# Reading a minibinder interface through its substitutions

The target is the membrane-bound lysozyme inhibitor of c-type lysozyme from Wenxinia marina, or possibly one domain of it: MMPRIMVTGAACLAATAAAADADMRRIDYTCDRGALIEAAYFDVDGEPEAVALTLEGRLIGLFAENTGAQVRYGWPSDGSNYVWLIEGGAAQLLWSNGAEQSESVLLQECLPE

The starting design is a 75-residue helical minibinder: MSAEEALEKIRELLPNMSPEAREFAEEVLENAESYDIEDPEDEEQLIFFGAAIIFAAGGPGYSEEALKFLREIRQ

Modelled complex:
């Protein structure tokens, strides 16, 4: 009769709650008509979480709403808000009308400097 | 956390931030003077900026708390 050694290594479930890794990076953009936008991006574990834009001398904060080939930042409300949309390294600033579910382009062809 | 608490924490952390984070934090502190704390949308934005900076600059213990605040604004 061979006793089986149960290796109950008490792997304490040290829930290594991986502390979320925060990263901040800044990108300045020049848009059509020479308009300038300064962006600060905040990523969590390598994924978009939020952005802060300087817009006409005021900071506007937005949350990432989706990711992939196109990244969209908006504000979680059913009102009207700015949208920052990035695809292929170029960005657009939109105005989202929540009531009509329509969006107007405010600035486009925003390219990193 | 309140907008005032967020701004005070930013000032506390400012000397030890990376140059990139410090530059952004200084912009937030400068722009905060134009916000109306009595306007709920302005207060939410200031808390957003405070939490984001504390999250990015604050070290491990602060990062978890700040991320929690940042995500609570979303709800």
């Amino acid at each position: 009769m061979m006793p089986r050694i149960m290796v109950t290594g008490a792997a304490c479930l040290a829930a290594t709650a991986a502390a979320a890794d925060a990263d901040m990076r800044r990108i300045d953009y020049t848009c059509d008509r020479g308009a300038l936008i300064e962006a600060a991006y905040f990523d969590v574990d390598g994924e978009p979480e939020a952005v802060a834009l300087t817009l006409e001398g005021r900071l506007i904060g937005l949350f990432a709403e989706n990711t992939g080939a196109q990244v969209r930042y908006g504000w979680p409300s059913d009102g009207s808000n700015y949208v920052w949309l990035i695809e292929g390294g170029a960005a657009q600033l939109l105005w989202s009308n929540g009531a009509e579910q329509s969006e107007s382009v405010l600035l486009q062809e925003c390219l990193p400097e | 956390m309140s907008a005032e608490e967020a701004l005070e924490k930013i000032r506390e952390l400012l000397p030890n931030m990376s140059p990139e984070a410090r530059e952004f934090a200084e912009e937030v502190l400068e722009n905060a003077e134009s916000y109306d704390i009595e306007d709920p949308e302005d207060e939410e934005q200031l808390i957003f900026f405070g939490a984001a900076i504390i999250f990015a600059a604050g070290g491990p213990g602060y990062s978890e708390e700040a991320l929690k605040f940042l995500r609570e604004i979303r709800q």

The site lies mostly on the target's strands, where nonpolar M24, F42, V44, L59 and F63 sit among charged R26, E38, E49 and R58. An adjoining loop adds W75 and P76.

All structures and binding effects here are computed predictions, not measurements. Each step makes substitutions in the template, the best binder so far, and is compared with it.

## Step 1: Q45L and R71Y

Problem: Should this variant bind worse than the template?

Solution: Yes, it is predicted to bind worse. In the template, Q45 in helix 3 hydrogen-bonds to the backbone of target G61, and R71 in helix 4 forms a salt bridge with target E49. Leucine cannot make that hydrogen bond, and tyrosine lacks the charge. The variant cannot be placed reliably, so its contacts are unknown.

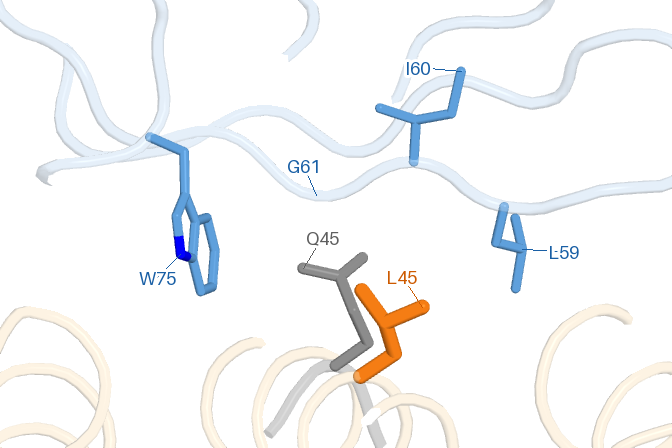
Q45L near target L59, I60, G61 and W75, with the old side chain gray, the new one orange and target residues blue. Here and below, any dashes link polar atoms that lie close in one sampled model; the text counts only contacts that most of the models share.

## Step 2: F55L

Problem: Does the F55L variant bind more tightly or more loosely?

Solution: Far more tightly, by prediction, and it becomes the template. Leucine in helix 3 rests against target A22 and V44, as phenylalanine does, while binder F48 gains contact with target V51. The smaller side chain may let the helix settle better, though the contacts hardly explain so large a gain.

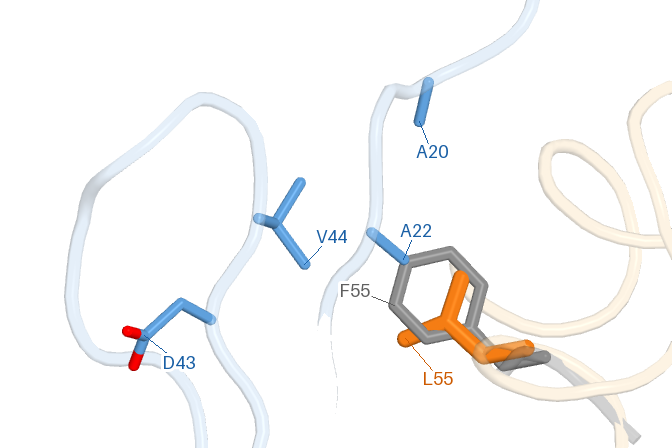
F55L beside target A20, A22, D43 and V44.

## Step 3: D42N and Q45M

Problem: State whether this pair is favourable or unfavourable for binding.

Solution: Neither; it is predicted to be neutral and is not kept. In helix 3, neither D42 nor N42 engages the target consistently in this template. M45 trades the backbone hydrogen bond to target G61 for packing against G61 and W75, which may compensate.

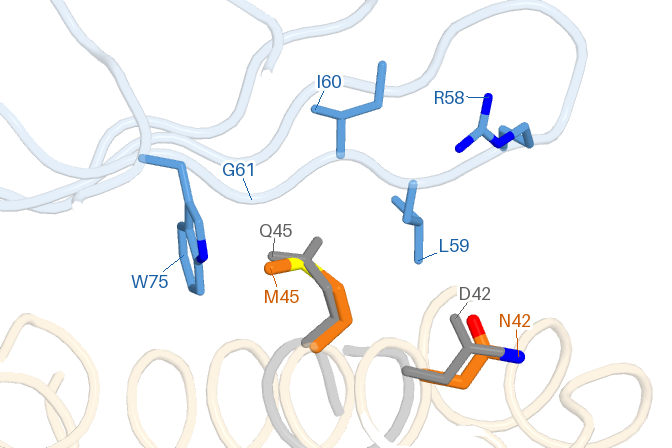
Q45M and D42N near target R58, L59, G61 and W75.

## Step 4: A21G and R74Y

Problem: Suppose we introduce A21G and R74Y. What happens to binding?

Solution: Predicted binding decreases. Position 21 in helix 2 only grazes target M24 with either residue. In helix 4, R74 hydrogen-bonds to the backbone of target E49 and A64 and lies against F63 and P76. Tyrosine keeps that packing and adds target E65, but loses the hydrogen bonds. This is a plausible cost, although glycine may also destabilize helix 2.

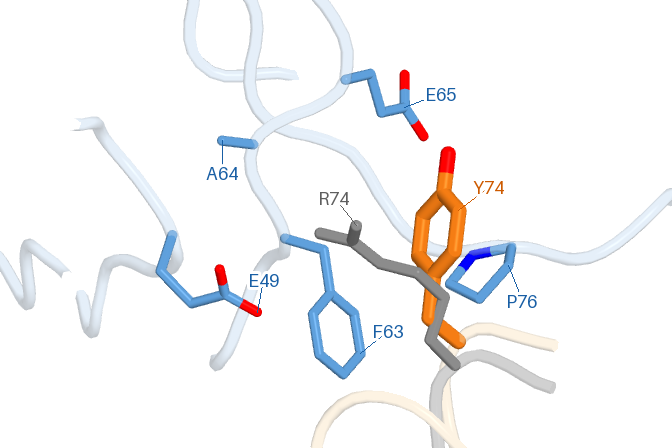
R74Y among target E49, F63, A64, E65 and P76.

## Step 5: E20D and R74S

Problem: Should we expect this variant to bind worse?

Solution: Yes, the prediction is worse than the template. The shorter D20 in helix 2 still touches target R26 but loses the hydrogen bond to its backbone. S74 retains only the contact with target F63. Both substitutions sacrifice reach, and either could be responsible.

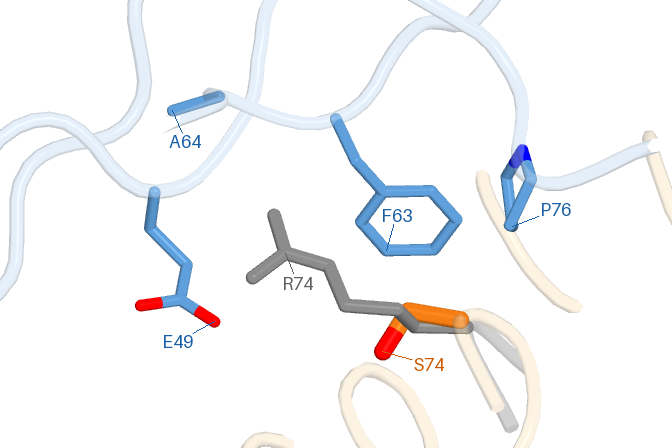
R74S near target E49, F63, A64 and P76.

## Step 6: L70R

Problem: Would L70R tighten or loosen binding?

Solution: It is predicted to loosen it. In helix 4, R70 keeps leucine's contact with target F63 and gains a salt bridge to target E49. However, binder R71 loses its own bridge to E49, and binder L67 leaves target V44. The new arginine seems merely to displace an existing partner while bringing charge to a nonpolar contact.

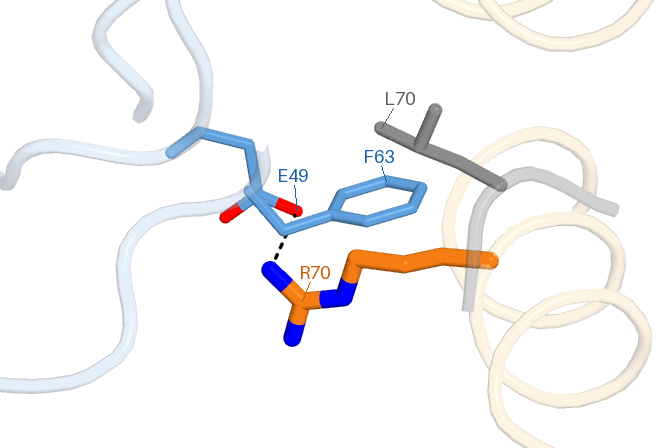
L70R beside target E49 and F63, with the old binder laid onto the new pose.

## Step 7: E44P and R74S

Problem: Is this combination favourable or unfavourable?

Solution: Strongly unfavourable, in the prediction. P44 meets target W75 more closely than glutamate does, but proline lacks a backbone NH and may distort helix 3. S74 again loses the hydrogen bonds to target E49 and A64 and the contact with P76.

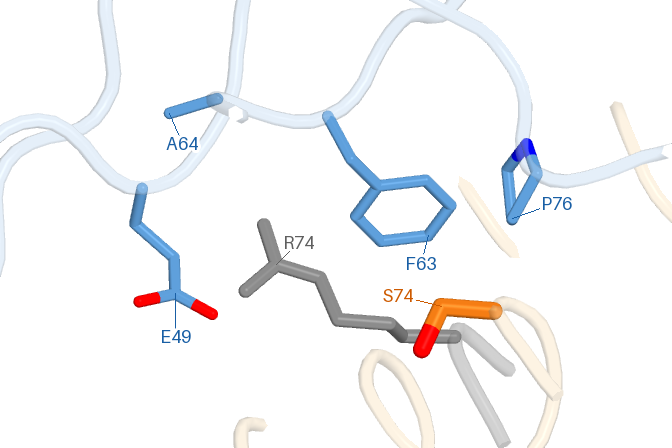
R74S with target E49, F63, A64 and P76.

## Step 8: A21F and A52P

Problem: What happens to binding with A21F and A52P?

Solution: Predicted binding falls sharply. F21 spreads across target A22, D23, M24 and F42, while P52 loses alanine's contact with F42. Binder E20 and E23 also lose their polar links to target R26. Proline within helix 3, crowding by phenylalanine, or both may shift the binder.

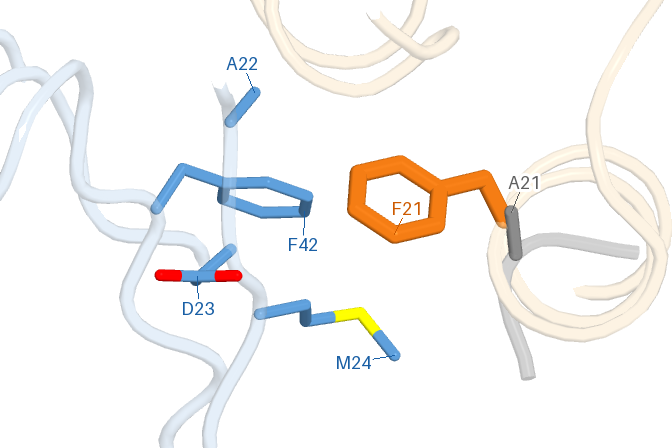
A21F against target A22, D23, M24 and F42, with the old binder laid onto the new pose.

## Step 9: L55F and R74Q

Problem: Should this variant bind worse than the template?

Solution: Yes, far worse by prediction. F55 still touches target A22 and V44, but it undoes the gain of step 2. Q74 keeps contact with target F63 and P76 without arginine's backbone hydrogen bonds. The reversion alone could explain much of the drop.

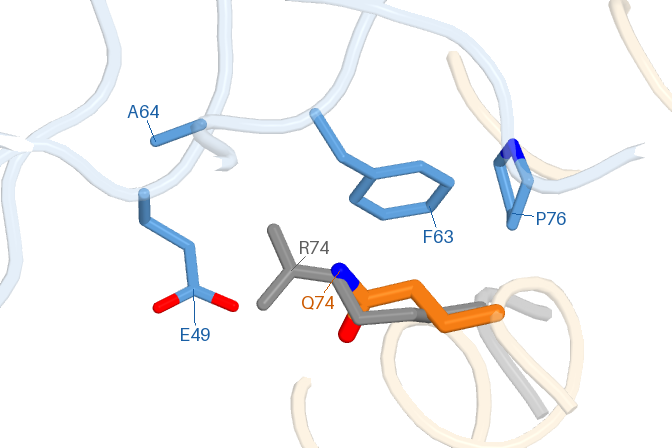
R74Q near target E49, F63, A64 and P76.

## Step 10: E23Q

Problem: Does the E23Q variant bind more tightly or more loosely?

Solution: Neither; it is expected to bind about as well, so the template stands. Removing this charge from helix 2 reduces a salt bridge with target R26 to a glancing contact. The bridge appears dispensable.

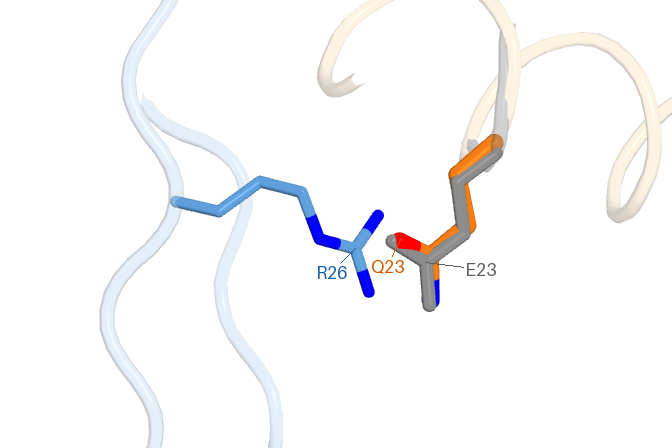
E23Q beside target R26.

## Step 11: E27Q and A56V

Problem: State whether these substitutions help or hinder binding.

Solution: They are predicted to help, and both enter the template. E27 in helix 2 forms a salt bridge with target R26 but sits close to the like charge of target E38. Neutral Q27 avoids that repulsion, hydrogen-bonds to R26 and keeps the links to target T54 and L59. In helix 3, V56 extends alanine's contact with target F42 to A22, D23 and M24. Either change could supply the gain.

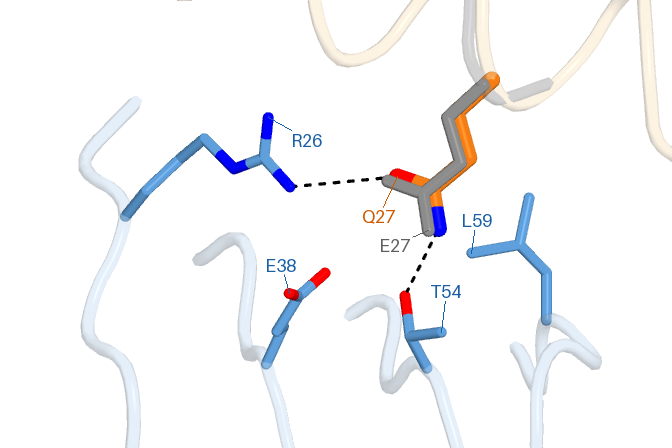
E27Q among target R26, E38, T54 and L59.

## Step 12: F48K and L55F

Problem: Suppose we introduce F48K and L55F. How does binding respond?

Solution: Predicted binding drops steeply, and the variant has no dependable modelled placement. In the template, F48 of helix 3 nestles among target A50, V51, G61, L62, F63 and W75. Lysine would replace its ring with a charged chain in largely nonpolar surroundings. F55, already disfavoured, probably adds to the loss.

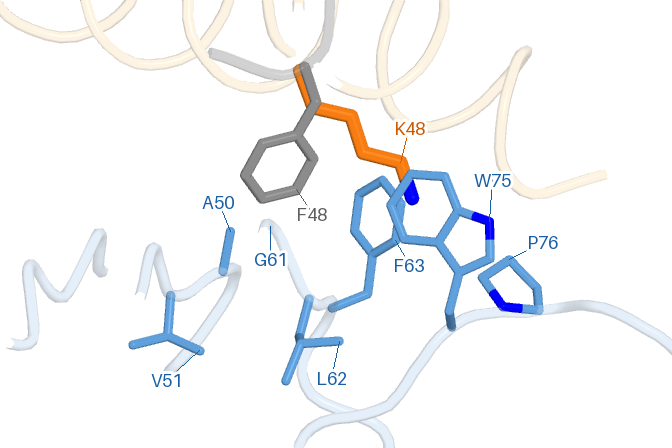
F48K among target A50, V51, G61, L62, F63 and W75, with the variant laid onto the earlier design's pose.

## Step 13: E44D and A52G

Problem: Should this variant bind worse?

Solution: No, it is predicted to bind about the same and is not kept. In helix 3, D44 makes fuller contact with target W75, while G52, lacking alanine's methyl group, only brushes target F42. The effects may be small or may cancel.

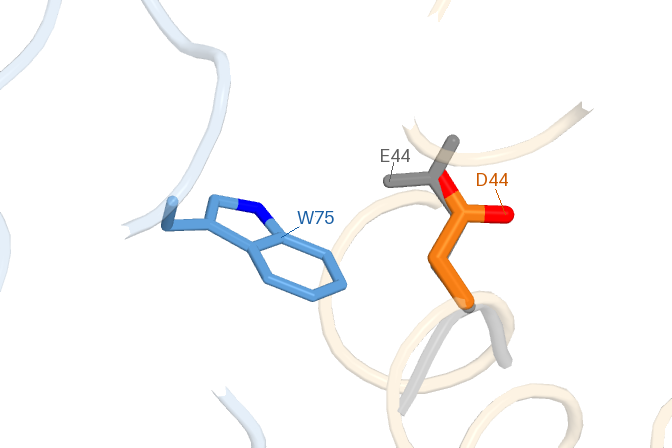
E44D beside target W75.

## Step 14: K9R

Problem: Would K9R make binding tighter or looser?

Solution: Neither, by prediction, so K9 stays. This helix 1 position keeps its positive charge and makes no lasting target contact with either side chain.

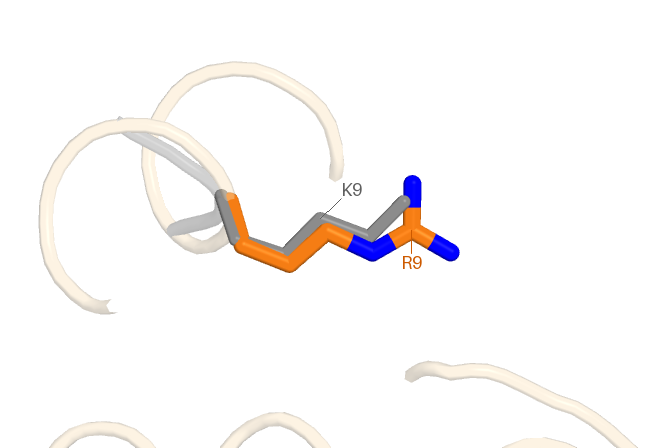
K9R, with no target residue close enough to be drawn.

## Step 15: Q45M and V56L

Problem: Is this pair favourable or unfavourable?

Solution: Unfavourable, according to the prediction. M45 again exchanges its hydrogen bond for packing against target G61 and W75. L56 touches the same target residues as valine, but binder E20 and Q27 lose their hydrogen bonds to target R26. Since Q45M is tolerated in step 3, leucine's extra bulk is the likelier cause, though it is not tested alone.

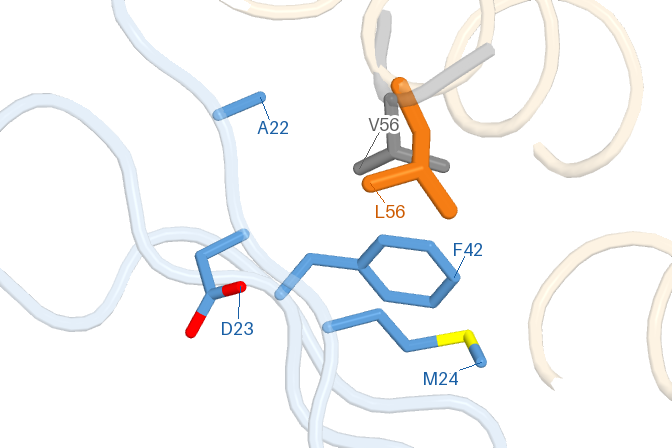
V56L against target A22, D23, M24 and F42.

## Step 16: Y35L

Problem: What happens to binding if we introduce Y35L?

Solution: Predicted binding stays put, and so does the template. This loop position loses its hydrogen bond to the backbone of target L59, and leucine finds no regular partner. The bond seems optional, although a new salt bridge between binder R74 and target E49 may offset its loss.

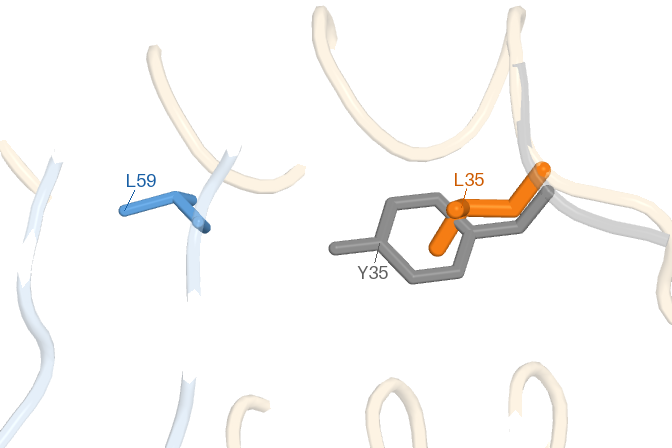
Y35L near target L59.

## Step 17: Q27T

Problem: Should the Q27T variant bind worse?

Solution: No, it is expected to match the template, which keeps Q27. Threonine loses the hydrogen bonds to target R26 and T54 but still touches L59. Perhaps being uncharged near target E38 matters more than making those bonds.

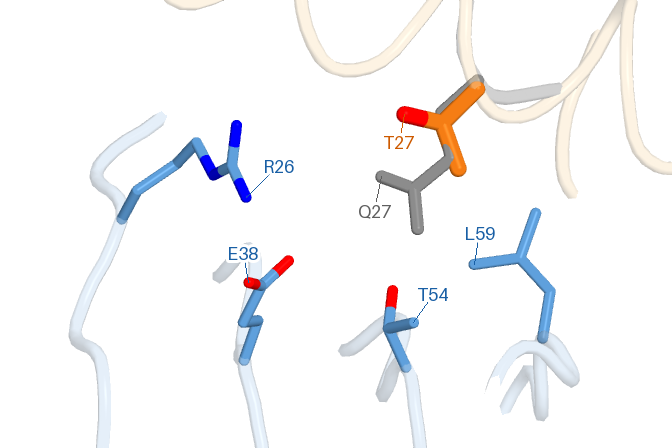
Q27T among target R26, E38, T54 and L59.

## Step 18: A21L and Y35F

Problem: Does this variant bind more tightly or more loosely?

Solution: More tightly, by prediction, and both substitutions are kept. L21 turns a marginal contact with target M24 into nonpolar packing. F35 gives up tyrosine's hydrogen bond and lies against target R58, while binder N31 gains hydrogen bonds to the backbone of target G57 and L59. Both regions may fit better, but their contributions cannot be separated.

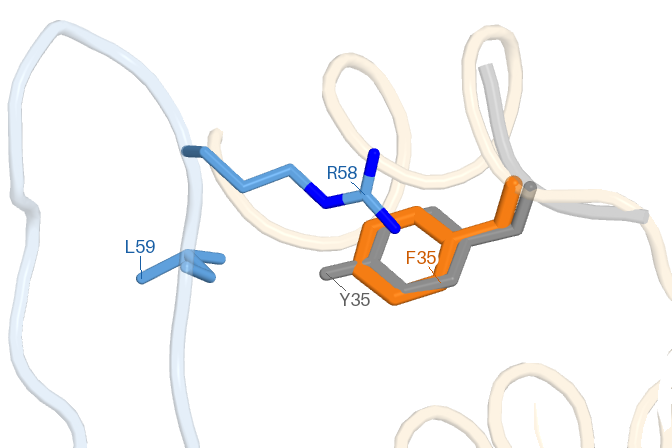
Y35F beside target R58 and L59.

## Step 19: A52S

Problem: State whether A52S is favourable or unfavourable.

Solution: Neither; it looks neutral in the prediction, and alanine stays. Serine is small enough to preserve the contact with target F42, and its hydroxyl brings no evident benefit.

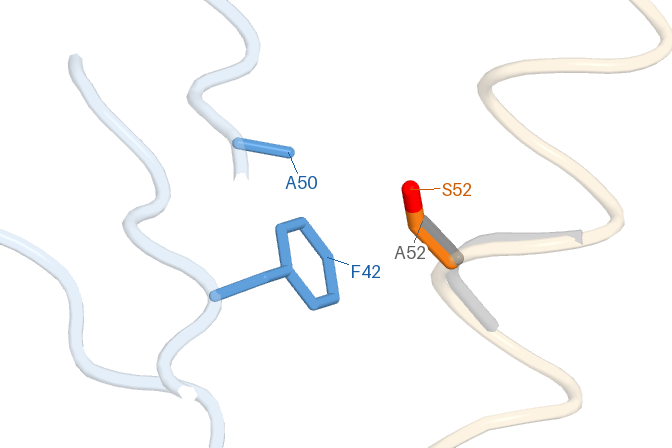
A52S near target F42 and A50.

## The resulting design

The best design comes from step 18 and carries A21L, E27Q, Y35F, F55L and A56V. It is predicted to bind far better than the start, with a confidently modelled interface.

Its sequence is: MSAEEALEKIRELLPNMSPELREFAEQVLENAESFDIEDPEDEEQLIFFGAAIILVAGGPGYSEEALKFLREIRQ

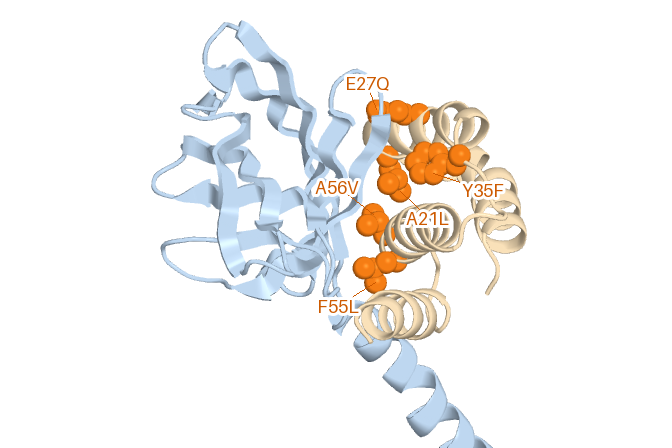
The whole final complex, with the target pale blue, the binder pale orange and side chains that differ from the start as orange spheres.

## What this target wants

The predictions favour a nonpolar core against the target's strands. Binder F48 lies by target F63 and W75, F49 by L59 through G61, and F24 by M24 and F42, though neither F24 nor F49 is varied here. Around them, fit appears to matter more than size. Leucine at binder position 55 is the clearest single gain, and small residues suit position 52. L21, F35 and V56 each arrive in a favourable pair.

At the edges, the predictions favour keeping the hydrogen bonds from binder E20 and R74 to the target backbone. Every variant replacing R74 fares worse, though each carries a second substitution. They also favour retaining binder L70 against target F63 and R71 opposite target E49, and they suggest an uncharged residue at binder position 27, near target E38.

The predictions argue against phenylalanine at binder position 55 and arginine at 70. With less certainty, because these changes come in pairs, they also disfavour proline in helix 3, a charge at 48 and extra bulk at 56.